User: The target is the nitrite reductase (NADH) small subunit from Actinomycetes.

Target sequence: MTWTTVCRYDDLLPERGVAALVGDRQLALFRCHDGQLFAIGNQDPFTGAWVLARGLVGSRARHRTVASPLHRQIFDLRTGECLDEQGVTVPVYEVRARAGMVEVKVA

Starting minibinder: PRERLVFYYEVEGKKLEVDQIFSRQISPTMKKQMDKSFRAIFKAYVEKGISDEEIKKEIRSIAWDFAELLGGGKQPASEVLLNLEVKIKN

Computed backbone of the complex, before any changes:
Amino acid sequence: MTWTTVCRYDDLLPERGVAALVGDRQLALFRCHDGQLFAIGNQDPFTGAWVLARGLVGSRARHRTVASPLHRQIFDLRTGECLDEQGVTVPVYEVRARAGMVEVKVA
Amino acid sequence: PRERLVFYYEVEGKKLEVDQIFSRQISPTMKKQMDKSFRAIFKAYVEKGISDEEIKKEIRSIAWDFAELLGGGKQPASEVLLNLEVKIKN
């Protein structure tokens, strides 16, 4: 398992997602308003579309979330769990800022 | 070598064509990801009654997102996706 550099931290806009390819995985990266980073799979599991990076970032209770742009299902950015339907998850990846760069750890 | 990819969809009598010319060959995996994304967007937006112009705008945006991904930060999307035509007919 290795850390892969994806982009500059300062190139990420708060509350906005970007899609990235790391190896053979397509990820959605998010920088939240407090500067925290999250990385999840980009595929919406309900439709199969690769669009979660285009989703609306928000919060529900204590959860940092993204709402899918297609049908508005909400996913917890930390756990990948869908908050609207039990048993549905998206992959979650470790992400960090190191020396001004965003790095993601994939298998 | 260049590759032309044409996707065709029909939902509720509307016909969408996404005609793309890439500056490279596109992997089968990427083609499947494109197909799933265009199909799901088109279906969802037609069912919601979204206008044809807004549907085309979103499809174009998705197509450019794939070009950006394929460029990988090393090649501009405009050098990856050389031509994009999006048409809707009834």

Every structure here, and every gain, loss or tie in binding, is computed rather than measured.

What is the expected binding outcome of Q33S in the binder?

Model: Probably diminished binding. Gln33, on the binder's first helix, hydrogen-bonds to target Gln26 and rests against target Trp50. Serine may be too short to reach them, and the mutant cannot be placed reliably.

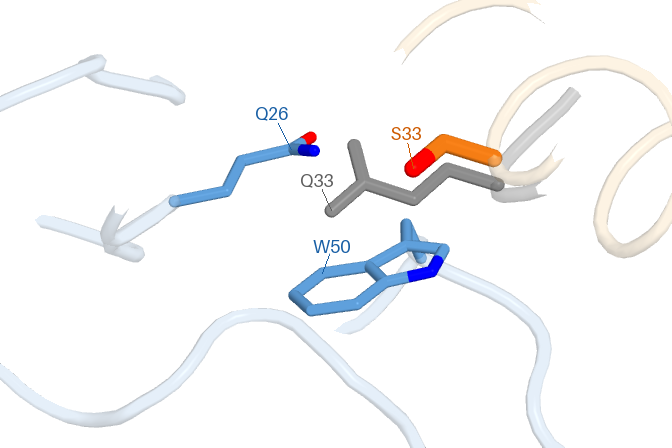
Q33S, with the old side chain gray, the new one orange, and target Gln26 and Trp50 blue. Each close-up shows one of several predicted models, with close polar atoms joined by dashes; only those that persist from model to model count as bonds in the text.

User: Does Q33R improve binding, or is it a liability?

Model: It greatly improves predicted binding. Arginine keeps the contact with target Trp50 and trades the Gln26 hydrogen bond for one to the backbone of target Asp24, a loop residue its length may help it reach. This mutant becomes the parent, the design that new mutations build on.

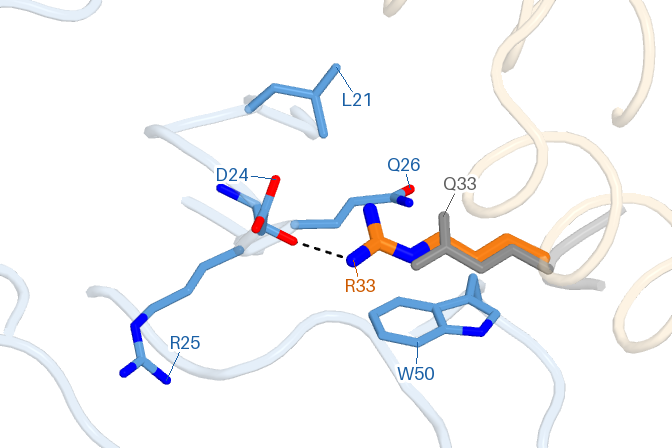
Q33R beside target Asp24, Gln26 and Trp50.

User: Does the M30Q mutant bind less or more avidly than the parent?

Model: Less avidly, by prediction. Binder Met30 only grazes target Gln26, while glutamine grazes both Leu21 and Gln26. Such faint contacts don't explain the loss.

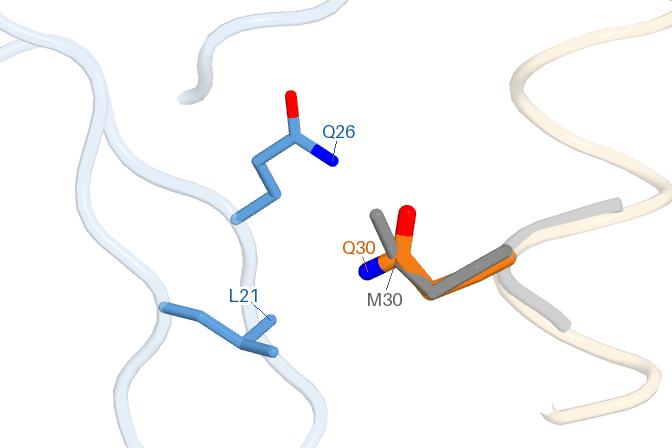
M30Q beside target Leu21 and Gln26.

User: Is binding impaired by R33V with K36M?

Model: Yes, predicted binding is severely impaired. The pair removes binder Arg33, with its backbone hydrogen bond, and Lys36, which lies against target Gly48. No dependable bound arrangement emerges, and neither mutation can be blamed alone.

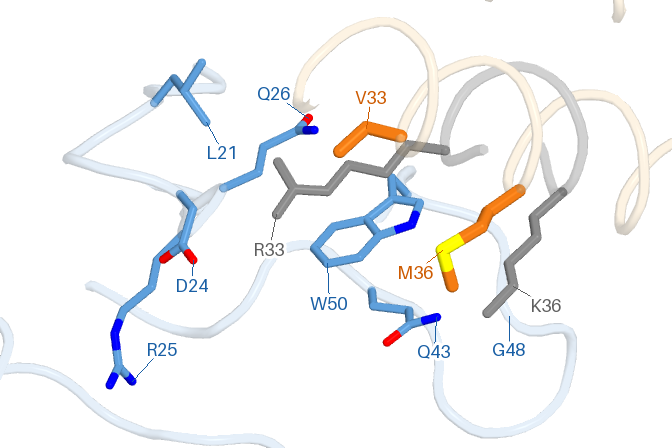
R33V and K36M near target Asp24, Gly48 and Trp50.

User: True or false: the I41Q mutant binds less tightly than the parent.

Model: True, it is expected to bind far less tightly. Ile41, on the binder's first helix, nestles against target Leu70. A polar amide probably suits that hydrophobic partner poorly, though the mutant's placement is uncertain.

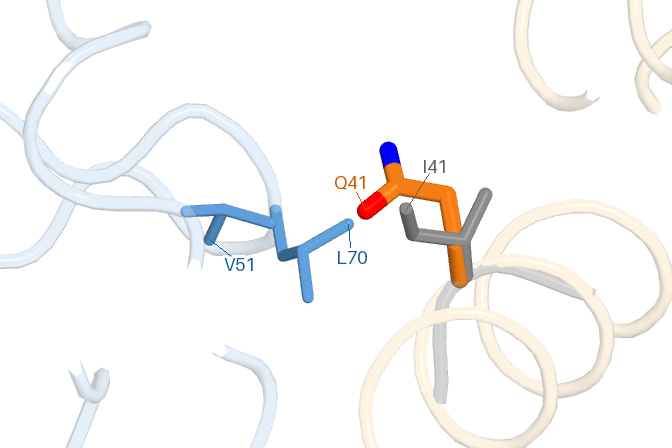
I41Q laid onto the parent's pose, beside target Val51 and Leu70.

User: What is the expected outcome of S37V?

Model: Probably much weaker binding. Binder Ser37 touches target Ala49 and hydrogen-bonds to the backbone of Trp50. Valine has no hydroxyl for that bond, which may be why the mutant finds no convincing fit.

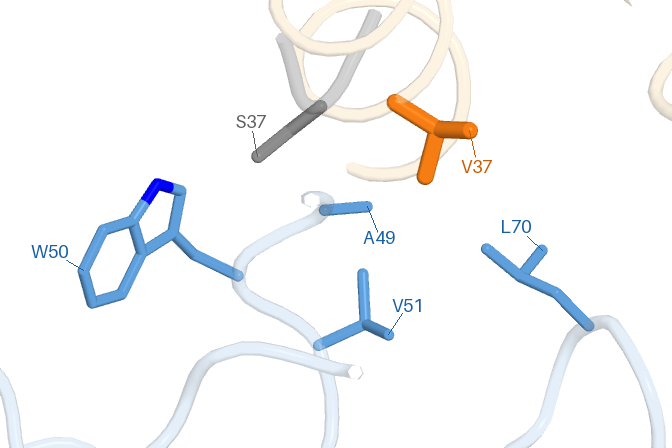
S37V beside target Ala49, Trp50 and Val51.

User: Is D65P an improvement or a liability?

Model: It's a major predicted liability. Asp65, on the binder's second helix, forms a salt bridge with target Arg54, whereas proline makes no lasting contact. Proline also lacks a backbone amide hydrogen, so it may distort the helix.

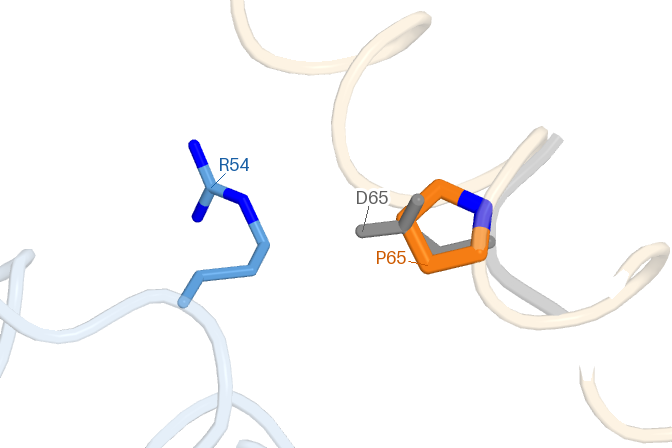
D65P beside target Arg54.

User: Does a mutant with R33T and A40L bind less or more avidly than the parent?

Model: Far less avidly, by prediction, and its position on the target is unclear. Threonine lacks arginine's reach toward target Asp24. Leucine might crowd the spot where binder Ala40 skims target Thr47, Ala49 and Leu70. The two effects can't be separated.

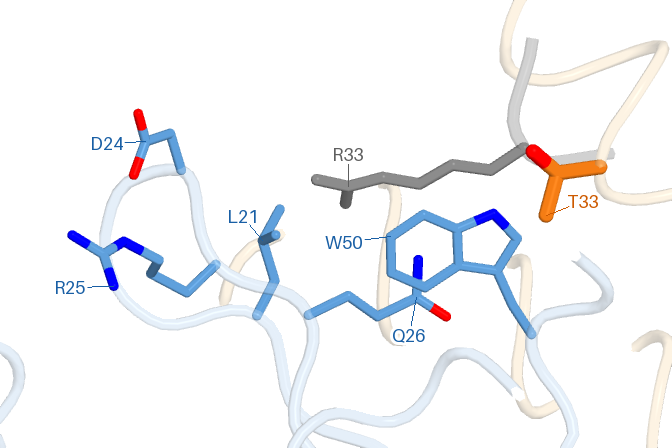
R33T beside target Asp24, Gln26 and Trp50.

User: Is binding impaired by K36Q with A44V?

Model: Not at all; predicted binding is enhanced. On the binder's first helix, Gln36 hydrogen-bonds to target Trp50, where lysine leaned on Gly48. Val44 sits against target His71, where alanine only brushed Leu70 and His71. Binder Ala40 also settles against target Ala49. The added bond, the closer packing or both may be responsible, and both mutations join the parent.

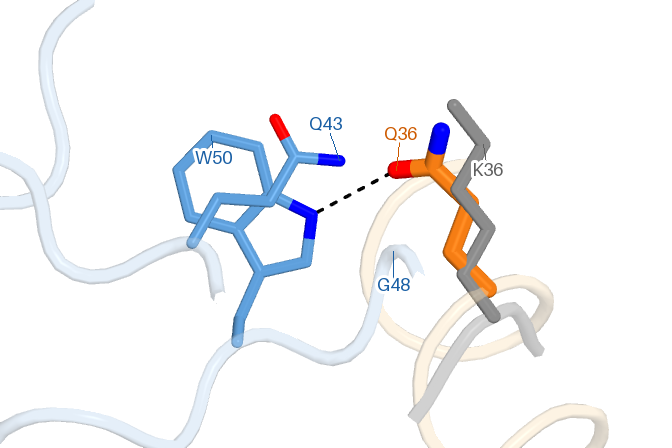
K36Q beside target Gln43, Gly48 and Trp50.

User: True or false: combining I62V and D65S weakens binding.

Model: False; modelled binding is roughly equal. Binder Val62 still lies against target Arg54, but Ser65 gives up the salt bridge, and binder Ser61 loses its hydrogen bond to that arginine. This suggests that proline's harm at position 65 goes beyond the lost bridge. The parent stays as it is.

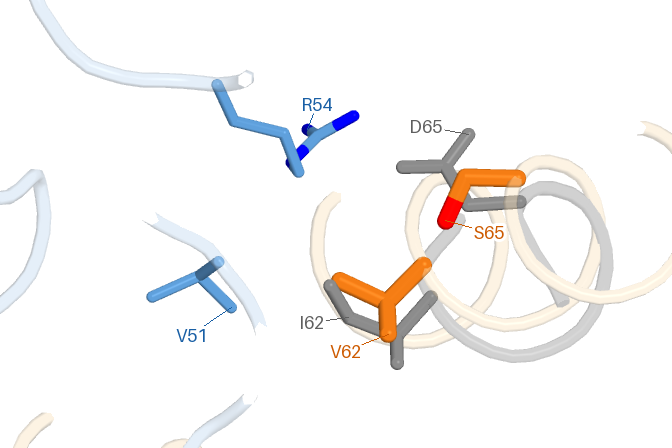
I62V and D65S beside target Val51 and Arg54.

User: What outcome is expected from R33W?

Model: Probably unchanged binding. Tryptophan loses the backbone hydrogen bond but spreads across target Leu21, Asp24, Arg25, Gln26 and Trp50. The broad ring seems to compensate through packing. The parent keeps Arg33.

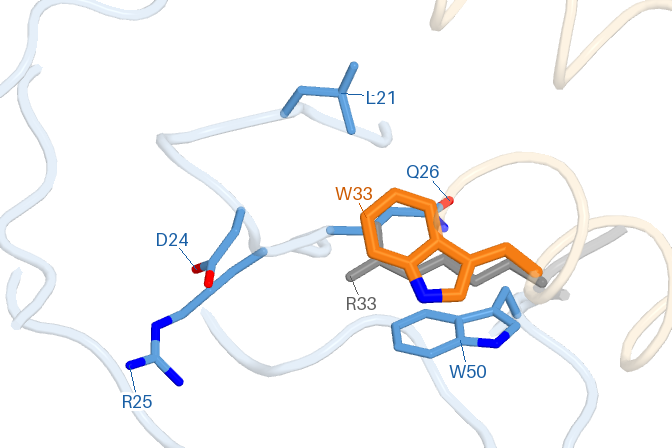
R33W among target Leu21, Asp24, Arg25, Gln26 and Trp50.

User: Does E58Q improve binding, or is it a liability?

Model: Neither; it's predicted to be neutral. Glu58, on the binder's second helix, forms a salt bridge with target Arg54, which glutamine hardly reaches. That bridge appears dispensable, perhaps because binder Asp65 still offers a negative charge. Glu58 stays.

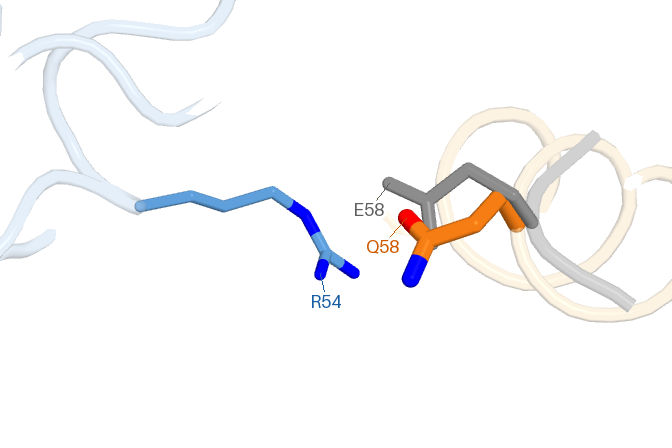
E58Q beside target Arg54.

User: Does the R33Q mutant bind less or more avidly than the parent?

Model: About equally avidly, by prediction. Glutamine again hydrogen-bonds to target Gln26 instead of Asp24, and still meets Trp50. Arginine's earlier large advantage is absent, possibly because the binder now has Gln36 and Val44 for support. Arg33 is retained.

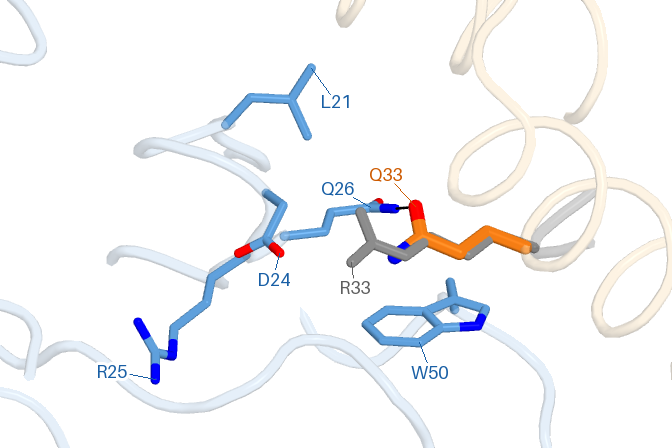
R33Q beside target Asp24, Gln26 and Trp50.

User: Is binding impaired by R33K?

Model: Yes, computed binding is impaired. Like arginine, lysine bonds to the backbone of target Asp24 and touches Trp50, so the contacts don't account for the drop. Positive charge alone seems insufficient.

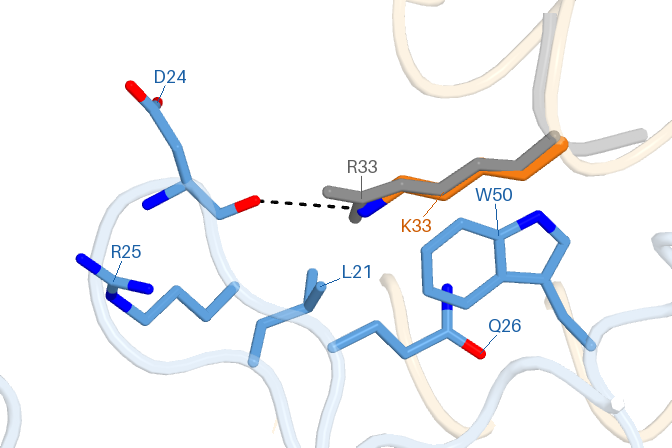
R33K beside target Asp24, Gln26 and Trp50.

User: True or false: the S61E mutant binds less tightly than the parent.

Model: False; expected binding is about the same. On the binder's second helix, serine's hydrogen bond to target Arg54 becomes a salt bridge. With binder Glu58 and Asp65 already there, another acid may add little. Ser61 stays.

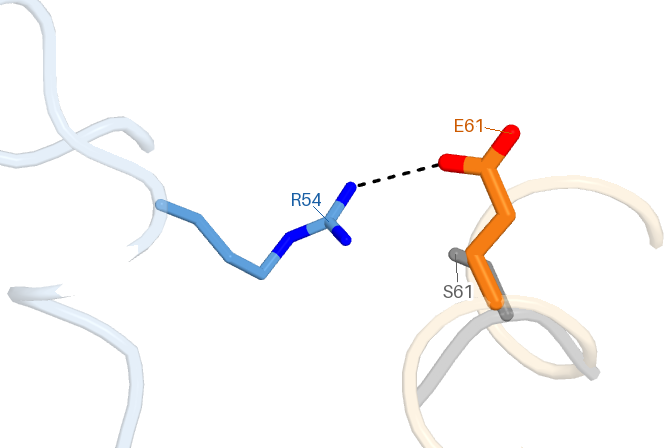
S61E beside target Arg54.

User: What is the expected binding outcome of S37T?

Model: Probably improved binding. Threonine preserves serine's contact with target Ala49 and its bond to the Trp50 backbone. The unchanged contacts leave the gain unexplained, though the extra methyl may steady the hydroxyl or tighten the fit. Since similarly shaped valine fares badly, the hydroxyl appears important. Thr37 joins the parent.

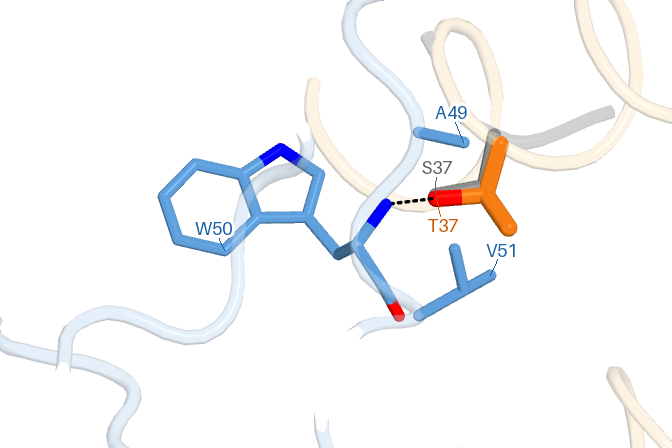
S37T beside target Ala49, Trp50 and Val51.

User: Is T37L an improvement or a liability?

Model: It's a severe predicted liability. Leucine cannot make threonine's hydrogen bond to the backbone of target Trp50 and may be too bulky beside Ala49. The mutant has no well-defined binding position.

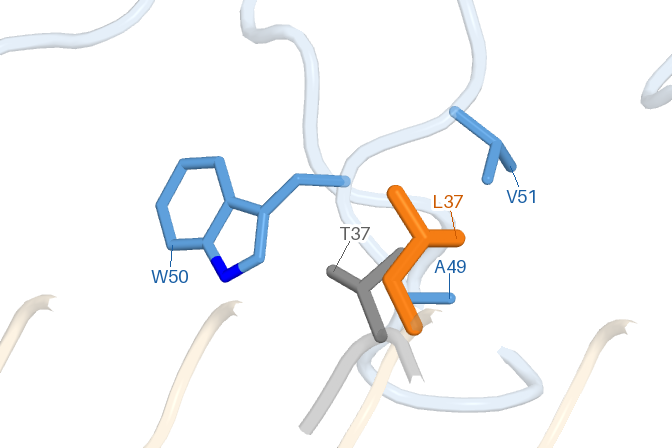
T37L beside target Ala49, Trp50 and Val51.

User: Does the I62E mutant bind less or more avidly than the parent?

Model: Less avidly, according to the prediction. Like binder Ile62, glutamate lies against target Arg54, and it even adds a salt bridge. Stripping water from a carboxylate and placing it among other acids may cost more than the bridge returns.

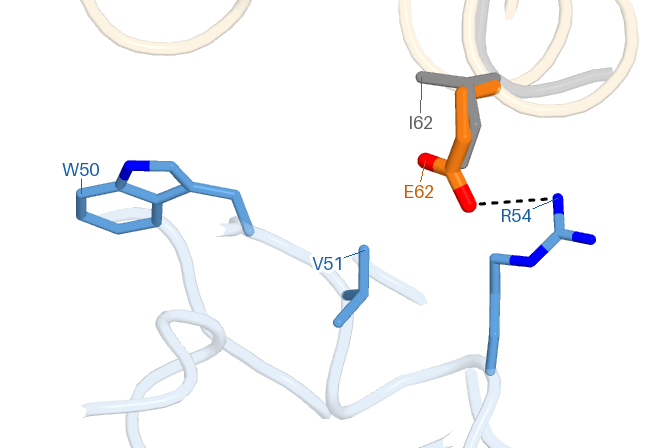
I62E beside target Trp50, Val51 and Arg54.

User: Which design ranks best overall?

Model: The one carrying Q33R, K36Q, S37T and A44V. It is predicted to bind far better than the start, and its interface is modelled with confidence.

Its sequence: PRERLVFYYEVEGKKLEVDQIFSRQISPTMKKRMDQTFRAIFKVYVEKGISDEEIKKEIRSIAWDFAELLGGGKQPASEVLLNLEVKIKN

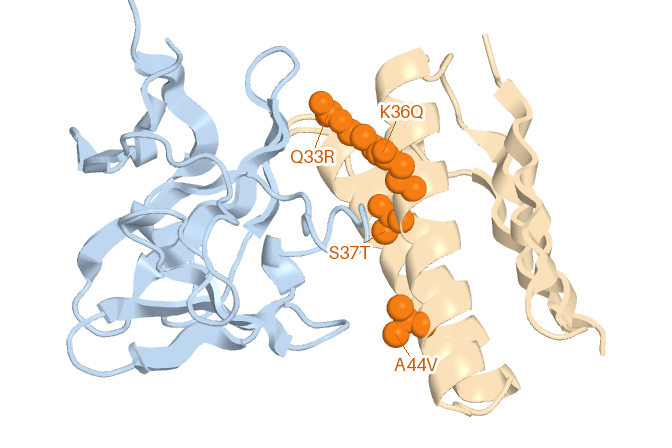
The whole final complex, with the target pale blue, the binder pale orange and the side chains that differ from the start as orange spheres.

User: What does this target want from a binder?

Model: The predictions favor a first helix fitted closely to the target's loops. Binder position 37 needs a small hydroxyl side chain, preferably threonine, for the backbone of target Trp50, and hydrophobic Ile41 suits target Leu70. Position 33 favors arginine, although tryptophan and glutamine match it once Gln36 and Val44 are present. Those two are favored as a pair, meeting target Trp50 and His71. Binder Met30, against target Leu21, is preferred to glutamine.

On the second helix, Glu58, Ser61, Ile62 and Asp65 surround target Arg54. Individual salt bridges there seem to matter little, and position 62 does better with a nonpolar side chain than with an acid. Binder Lys48 bonds to the backbone of target Leu70, and binder Leu69 covers target Ala19, Ala20, Leu21 and Gln26, but neither is tested by mutation.

The predictions argue against serine or lysine at binder position 33, valine or leucine at 37, glutamine at 41, glutamate at 62 and proline at 65.